Mutating a minibinder against a Thermoprotei nucleotidyltransferase

The target is a nucleotidyltransferase from Thermoprotei, or possibly one domain of it: MTYSIDDLVEALSKLEKYGIKYVIIGDTVIQLALKSKELSGDIDLFVEEPSPLIEEELYRNIAENENWGYSTTEIGTPRLIARIGDKEIIIEIYENFMDIEIPDQVVAEAKTLKLRGLKVRVLHPEQYLVLKARQGVDLDKLAKYVKMLKRIDKKLLTKTIEYFPDEEQGLIIERLKSIGLEI

The starting binder is: RSRTALQYAAAKAVVALFRERGLFRPLPSSRSGARRLFNRIRDDFPDATPEEEEIILDAIQYYLAR

Structure prediction before any mutation:
Amino acid sequence: MTYSIDDLVEALSKLEKYGIKYVIIGDTVIQLALKSKELSGDIDLFVEEPSPLIEEELYRNIAENENWGYSTTEIGTPRLIARIGDKEIIIEIYENFMDIEIPDQVVAEAKTLKLRGLKVRVLHPEQYLVLKARQGVDLDKLAKYVKMLKRIDKKLLTKTIEYFPDEEQGLIIERLKSIGLEI
Amino acid sequence: RSRTALQYAAAKAVVALFRERGLFRPLPSSRSGARRLFNRIRDDFPDATPEEEEIILDAIQYYLAR
Repeated sequence: MTYSIDDLVEALSKLEKYGIKYVIIGDTVIQLALKSKELSGDIDLFVEEPSPLIEEELYRNIAENENWGYSTTEIGTPRLIARIGDKEIIIEIYENFMDIEIPDQVVAEAKTLKLRGLKVRVLHPEQYLVLKARQGVDLDKLAKYVKMLKRIDKKLLTKTIEYFPDEEQGLIIERLKSIGLEI
Repeated sequence: RSRTALQYAAAKAVVALFRERGLFRPLPSSRSGARRLFNRIRDDFPDATPEEEEIILDAIQYYLAR
């Protein structure tokens, strides 16, 4: 299923109405960087506040108020089934808790895009690639993304790697090389 | 099932317990305190192995330290 930038903006605007502060982190980062006319897949959000752990009931109430579905992700964070027009768009909510970590510096250095007048924070493609390389999943898809991106900021890539513990950096670098990056 | 899911489930169970009991003050993050909390939420983890229990206790302590 595909959806438009307008659909994305409507979903995000509804969340912002409830005071949710977030950064876009999933595949949407790349789709926006490539300026894709059609979007697909889940909207993955890293939430700075309110904490989904402490304030899970707020997220359940959002779904109830908007007539959206509510479930949980594989790790137990909120998973919203947004109804936007005729479409159901999955929104997955994430936060740092122990092993679910995006360094604070990565979040702070995310960029702001203006989508149909809405200011939205989104990871840089380089930040997304580092995070996915650390996770070690979907490397074939990441290799395709690297080929489609016209320019990779190697300074930003290196800077992002350096926010992780020294013992993790080698594996991250190895995986980034395996998907076609020269670092 | 994953380590991450178990950690988060443990924290969620403690949050639910505190909300039910009306606890508003953070407790000290001790292993013995974490074990007492685990005993109160143990029904959420009926088949936890010894290794999984350590993960749960670590997560409870981590949450209490926040």

All structures and outcomes here are model predictions, untested by experiment.

Q: With the starting binder as the baseline, do its mutations Thr4Phe, Ala11Phe and Arg19Leu together weaken predicted binding?

A: Yes, greatly. All three lie in helix 1. In the baseline, Thr4 rests against target Ile75 and Ile100, Ala11 against target Leu53 and Phe97, and Arg19 hydrogen-bonds to the backbone of target Ile54. The mutant cannot be placed reliably on the target. A ring may not fit where alanine's methyl sits, and leucine's side chain cannot hydrogen-bond, but no single cause is isolated.

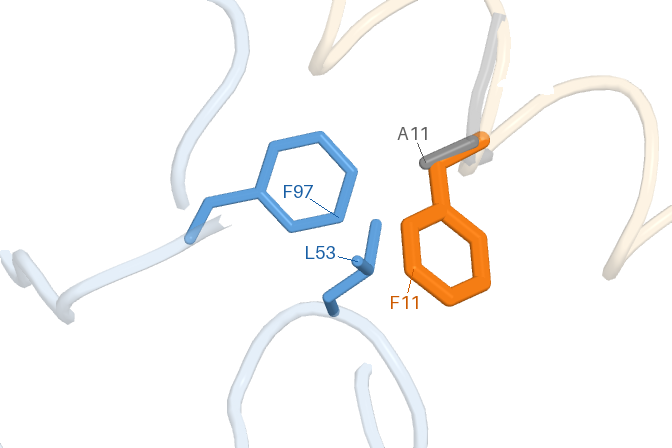
Ala11Phe beside target Leu53 and Phe97, with the old side chain gray, the new one orange and target residues blue. Only one of the repeated predictions is pictured each time, with dashes for its possible hydrogen bonds; the discussion ignores those that don't recur across predictions.

Q: Should I prioritize Thr4Ile, Ala5Leu and Asp58Leu when choosing binders to make?

A: No, predicted binding falls sharply. Ile4 leaves target Ile75 and Ile100 for Glu101. Leu5 touches target Ile75 as alanine did, and position 58 in helix 3 still only grazes target Met98. Binder Lys12 and Tyr63 lose their packing on target Leu53 and Ile54, respectively. The larger side chains may push helix 1 out of place.

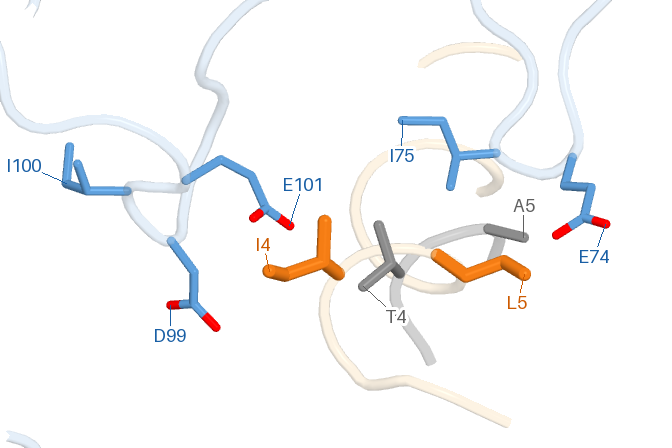
Thr4Ile and Ala5Leu near target Ile75, Ile100 and Glu101.

Q: Imagine a binder differing from the baseline only by Thr4Pro and Ala16Arg. How would its affinity compare?

A: Its predicted affinity is higher, and it becomes the baseline. Pro4 keeps target Ile100 and lets go of Ile75, which binder Tyr8 now reaches. Position 16, also in helix 1, has no lasting target contact before or after. Proline is tolerated at the start of a helix and may stiffen this one, although the gain belongs to the pair.

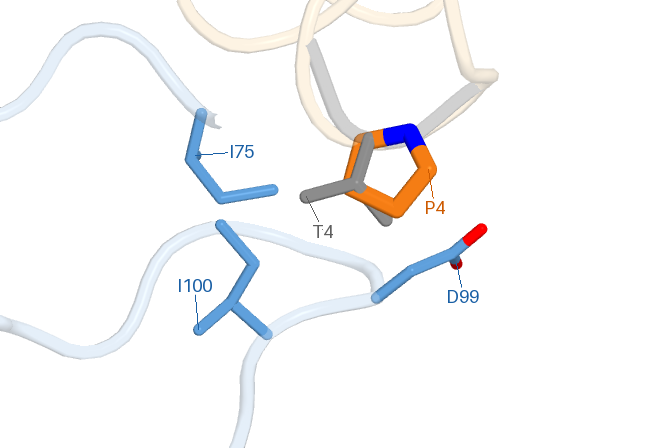
Thr4Pro beside target Ile75, Asp99 and Ile100.

Q: Were the binder to carry Tyr8Met and Tyr62Met, how would it fare against the baseline?

A: Much worse, by prediction. Tyr8, in helix 1, lies among target Leu53, Ile75, Gly76, Thr77, Glu95 and Phe97, hydrogen-bonding to Glu95 and the Leu53 backbone. Methionine keeps much of the packing but loses these bonds and the Thr77 contact. Met62, in helix 3, still meets target Phe97 and Met98, while binder Val15 and Tyr63 lose target Ile54. Position 8 probably needs polar anchoring as well as bulk.

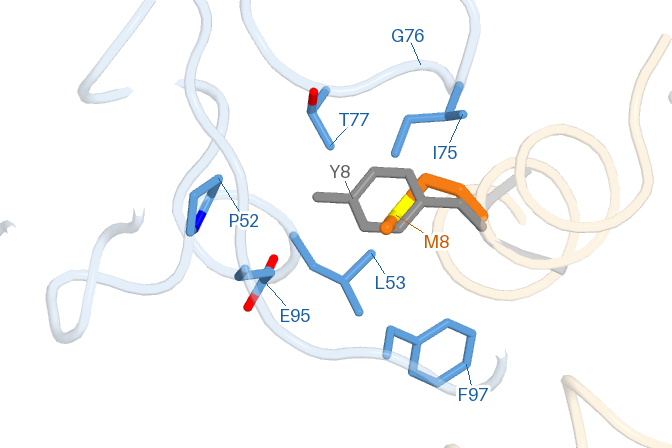
Tyr8Met among target Leu53, Thr77, Glu95 and Phe97.

Q: Estimate whether Tyr62Trp with Arg66Leu improves, impairs or maintains binding.

A: The pair is predicted to impair it. Trp62 covers target Phe97 and Met98 as tyrosine did, and position 66, at the binder's tail, makes no stable contact either way. However, target Asp99 loses its salt bridge with binder Arg3 and its side-chain hydrogen bond with binder Gln7. The larger ring may shift this edge of the interface.

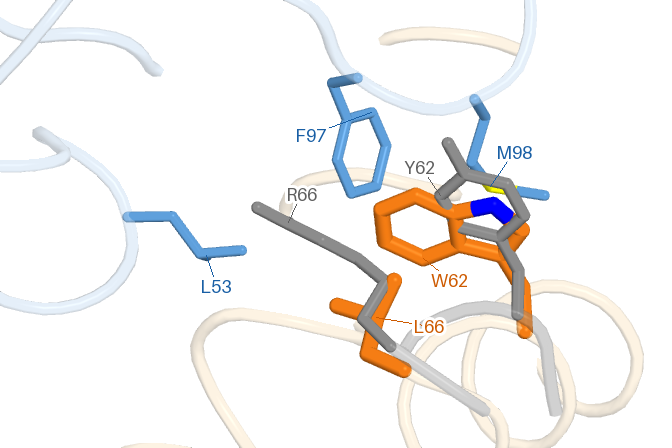
Tyr62Trp and Arg66Leu, shown with target Leu53, Phe97 and Met98.

Q: Do Tyr8Phe and Lys12Arg weaken binding in the model?

A: Yes, severely. Lacking the hydroxyl, Phe8 forms no hydrogen bonds and touches only target Thr77 and Glu95. Arg12, a helical turn along, keeps lysine's hydrogen bond to the target Gly76 backbone but loses the Glu56 salt bridge and Leu53 packing. Both mutations look conservative, yet each removes a polar link, so either could be responsible.

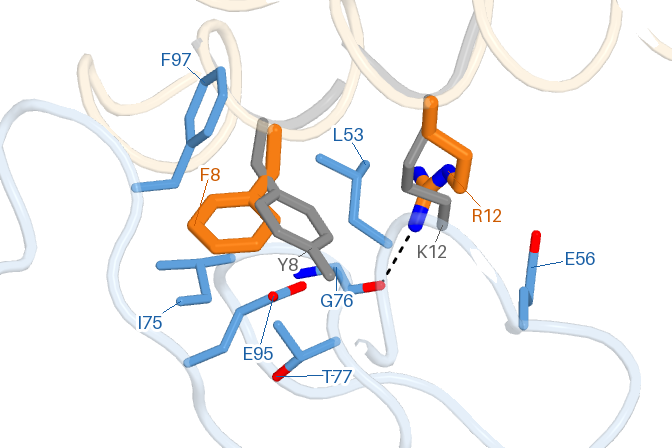
Tyr8Phe and Lys12Arg near target Leu53, Glu56, Gly76 and Glu95.

Q: Is a mutant with Arg3His, Gln7Tyr and Ala11Phe worth prioritizing?

A: No, it is expected to bind far more weakly. In the baseline, Arg3 pairs with target Asp99, while Gln7 hydrogen-bonds to that residue's side chain and backbone and lies against target Phe97 and Met98. The mutant yields no trustworthy complex. Mostly neutral histidine is a poor substitute in a salt bridge, and Phe11 has now accompanied this result twice, suggesting crowding without proving it.

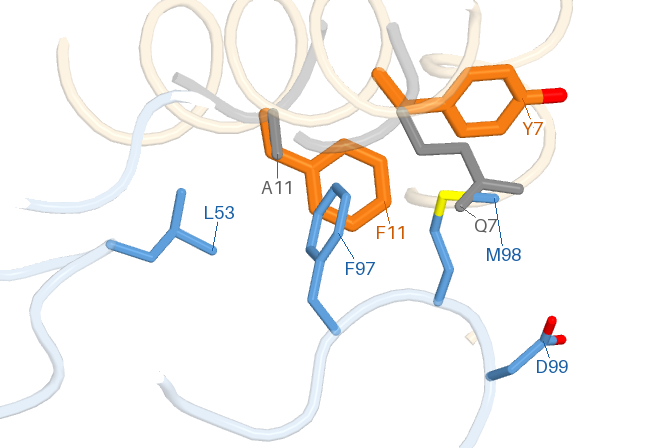
Gln7Tyr and Ala11Phe beside target Leu53, Phe97, Met98 and Asp99.

Q: Suppose only Ala9Gln, Ser29Ala and Tyr63Phe separate a mutant from the baseline. How does its affinity compare?

A: Computed affinity rises, and this mutant is the new baseline. Ala9 in helix 1 had no regular partner, whereas Gln9 packs against target Ile75 and hydrogen-bonds to the backbone of Glu74 and Ile75. Phe63 in helix 3 retains target Leu53, Ile54 and Phe97, and loop position 29 stays off the interface. Binder Lys12 and Ala59 give up some packing. Glutamine's amide suits exposed loop backbone and plausibly helps, but it is not tested alone.

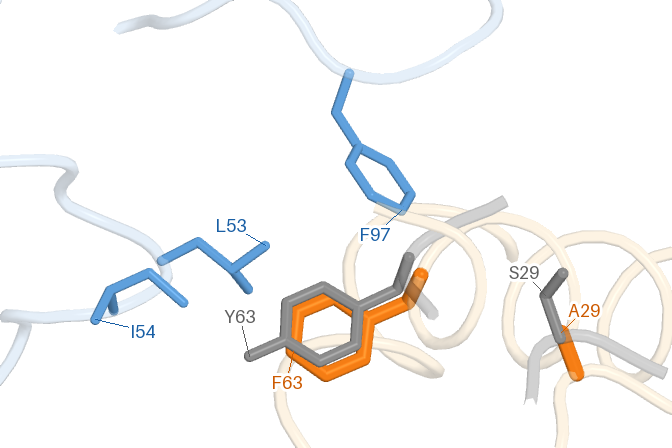
Tyr63Phe and Ser29Ala, shown with target Leu53, Ile54 and Phe97.

Q: How would a binder carrying Arg19Lys, Pro26Asn and Asp44Arg fare?

A: Likely on par with the baseline, which is kept. Lys19, like arginine, can donate a hydrogen bond to the target Ile54 backbone, and it does so in the model. Position 26 in a loop and position 44 in helix 2 engage the target neither before nor after.

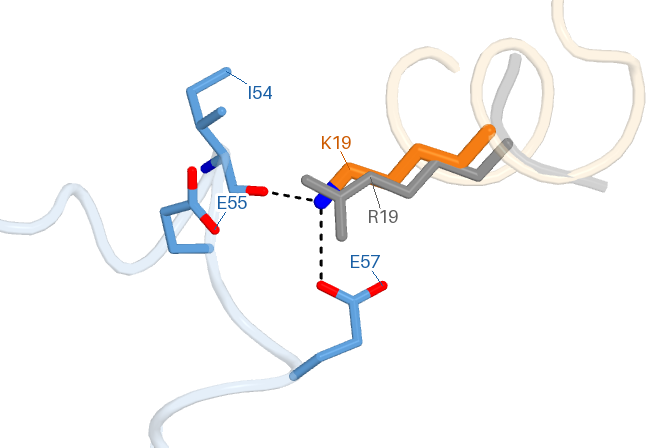
Arg19Lys near target Ile54, Glu55 and Glu57.

Q: Would you expect Ala5Val, Ala11Ser and Lys12Gln to improve, impair or maintain binding?

A: They are predicted to impair it heavily. Val5 still touches target Ile75, and Ser11 still touches target Leu53 and Phe97, though it brings a hydroxyl into nonpolar surroundings. Gln12 keeps the bond to target Gly76 and gains Leu53 packing but, being neutral, loses the Glu56 salt bridge. Binder Phe63 also parts from target Phe97. Lost charge pairing and buried polarity are both plausible causes.

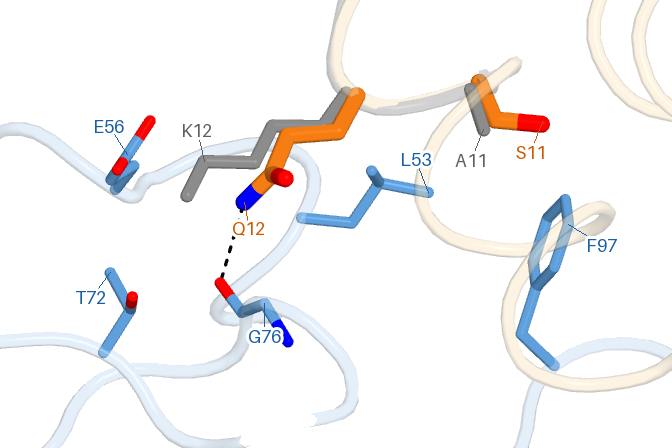
Lys12Gln and Ala11Ser near target Leu53, Glu56, Gly76 and Phe97.

Q: Do Arg36Ala and Asn39Asp weaken predicted binding?

A: No, it looks unaffected, and the baseline stands. Both positions lie in helix 2 and have no consistent target contact in either form. Making this part of the binder more negative appears to matter little.

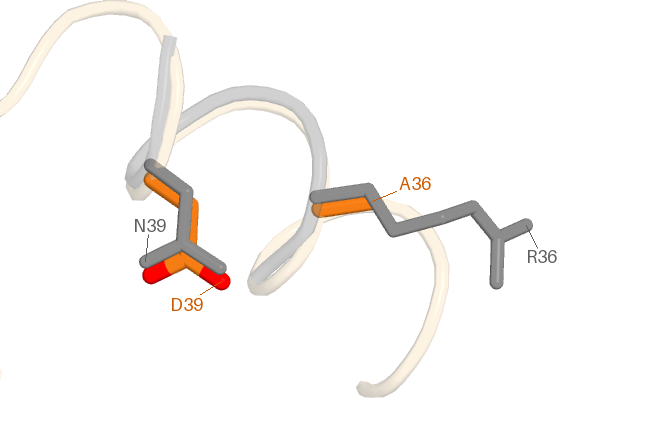
Arg36Ala and Asn39Asp, with no target residue close enough to be drawn.

Q: Should Arg19Lys with Leu27Phe move up my list of binders to make?

A: There is no particular reason, as predicted binding is about the same, so the baseline stays. Lys19 keeps the bond to the target Ile54 backbone and here adds a salt bridge with target Glu57. Loop position 27 remains out of contact. The extra ion pair brings no evident benefit, perhaps because water competes for it.

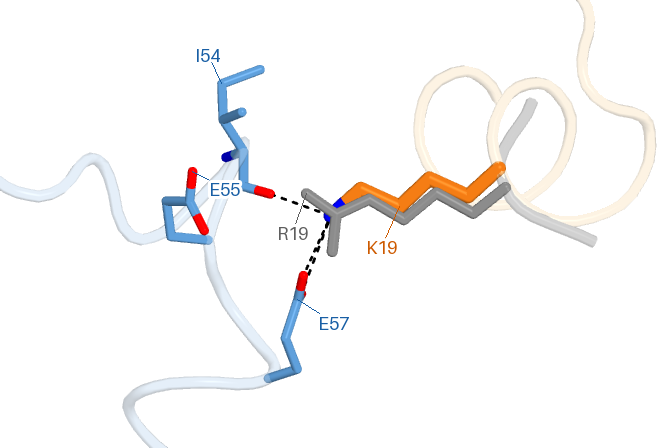
Arg19Lys alongside target Ile54, Glu55 and Glu57.

Q: Picture the baseline with Pro4Val, Ala5Glu and Gln9Leu. What happens to its affinity?

A: Modelled affinity is much lower. Val4 touches target Ile75 as well as Ile100, and Glu5 sets a charge against the nonpolar Ile75. Leu9 loses glutamine's packing and its bonds to the target Glu74 and Ile75 backbone, merely brushing Gly76. Binder Tyr8 loses Ile75 too, and Gln7 loses its bond to the target Asp99 backbone. This fits a preference for a polar group at position 9, though all three mutations may contribute.

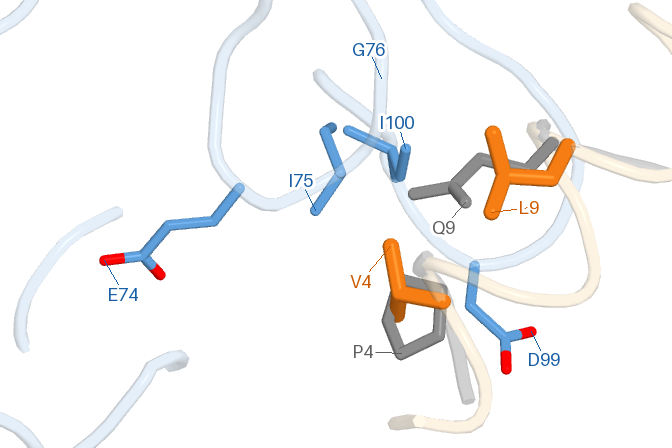
Pro4Val and Gln9Leu near target Glu74, Ile75, Gly76 and Ile100.

Q: If the binder carried Ala5Ser, Tyr62Phe and Phe63Ile, how would it do?

A: It is predicted to do far worse. Ser5 trades packing on target Ile75 for a hydrogen bond to the Glu74 backbone. Phe62 keeps target Phe97 and Met98, but Ile63 holds only Phe97, losing Leu53 and Ile54. Binder Pro4 loses target Ile100, and Gln7 its hydrogen bonds to target Asp99. Isoleucine probably cannot span the hydrophobic patch as a ring does.

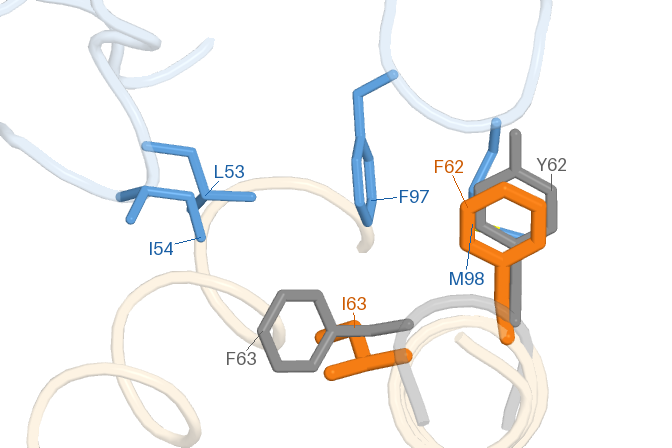
Tyr62Phe and Phe63Ile beside target Leu53, Ile54, Phe97 and Met98.

Q: Estimate the effect of Gln7His and Asp58Arg: is binding improved, impaired or maintained?

A: Likely impaired. His7 keeps target Phe97, Met98 and a hydrogen bond to the Asp99 side chain, but loses the backbone bond and packing there. Arg58, like aspartate, scarcely reaches target Met98, and binder Pro4 slides from target Ile100 to Asp99. Glutamine's flexible amide may fit this loop better than a rigid ring.

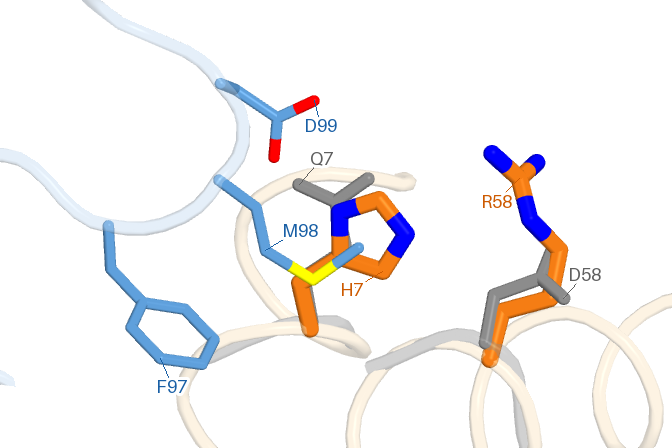
Gln7His and Asp58Arg near target Phe97, Met98 and Asp99.

Q: Does combining Arg19Lys with Asp44Arg weaken binding?

A: No, predicted binding is essentially unchanged, and the baseline is retained. Lys19 again bonds to the target Ile54 backbone and pairs with Glu57, position 44 stays clear of the target, and binder Gln9 loses its packing on target Ile75. Lysine and arginine seem interchangeable at position 19.

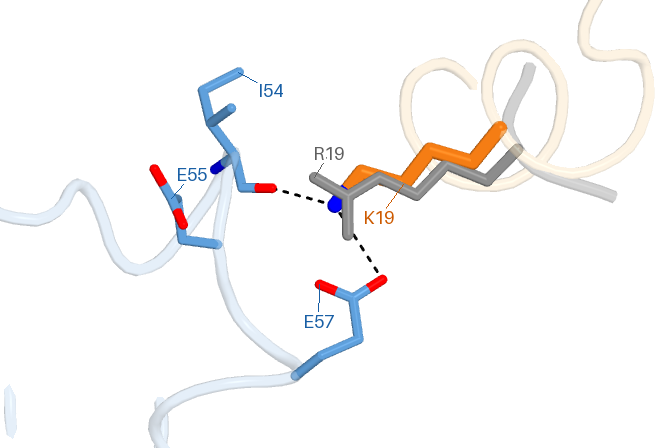
Arg19Lys with target Ile54, Glu55 and Glu57.

The best design carries Thr4Pro, Ala9Gln, Ala16Arg, Ser29Ala and Tyr63Phe. It is predicted to bind far better than the starting binder, with a confidently modelled interface.

Its sequence is: RSRPALQYQAAKAVVRLFRERGLFRPLPASRSGARRLFNRIRDDFPDATPEEEEIILDAIQYFLAR

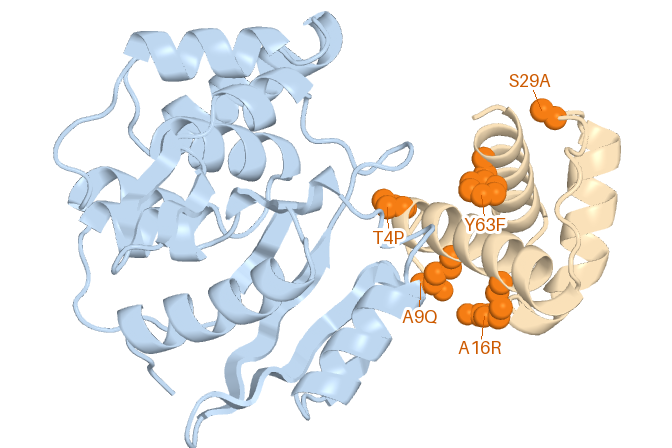
The final complex, with the target pale blue, the binder pale orange and side chains that differ from the start as orange spheres.

Since every mutant combines mutations, preferences at single positions are inferences. The predictions favor a binder whose helices 1 and 3 cover target Leu53, Ile54, Phe97 and Met98, using a small nonpolar Ala11, Val15, Tyr62 and an aromatic ring at position 63. Binder Tyr8 appears central, combining broad packing with hydrogen bonds to target Leu53 and Glu95. Compact Pro4 and Ala5 suit target Ile100 and Ile75.

Around this core, the predictions favor specific polar partners: binder Arg3 and Gln7 for target Asp99, Gln9 for the target backbone at Glu74 and Ile75, Lys12 for target Glu56 and Gly76, and arginine or lysine at position 19 for the target Ile54 backbone. The changes tried in helix 2 and the loop before it are tolerated. The predictions argue against bulky side chains at positions 4, 5 and 11, tryptophan at 62, isoleucine at 63, and mutations that strip the polar links from positions 7, 8, 9 and 12.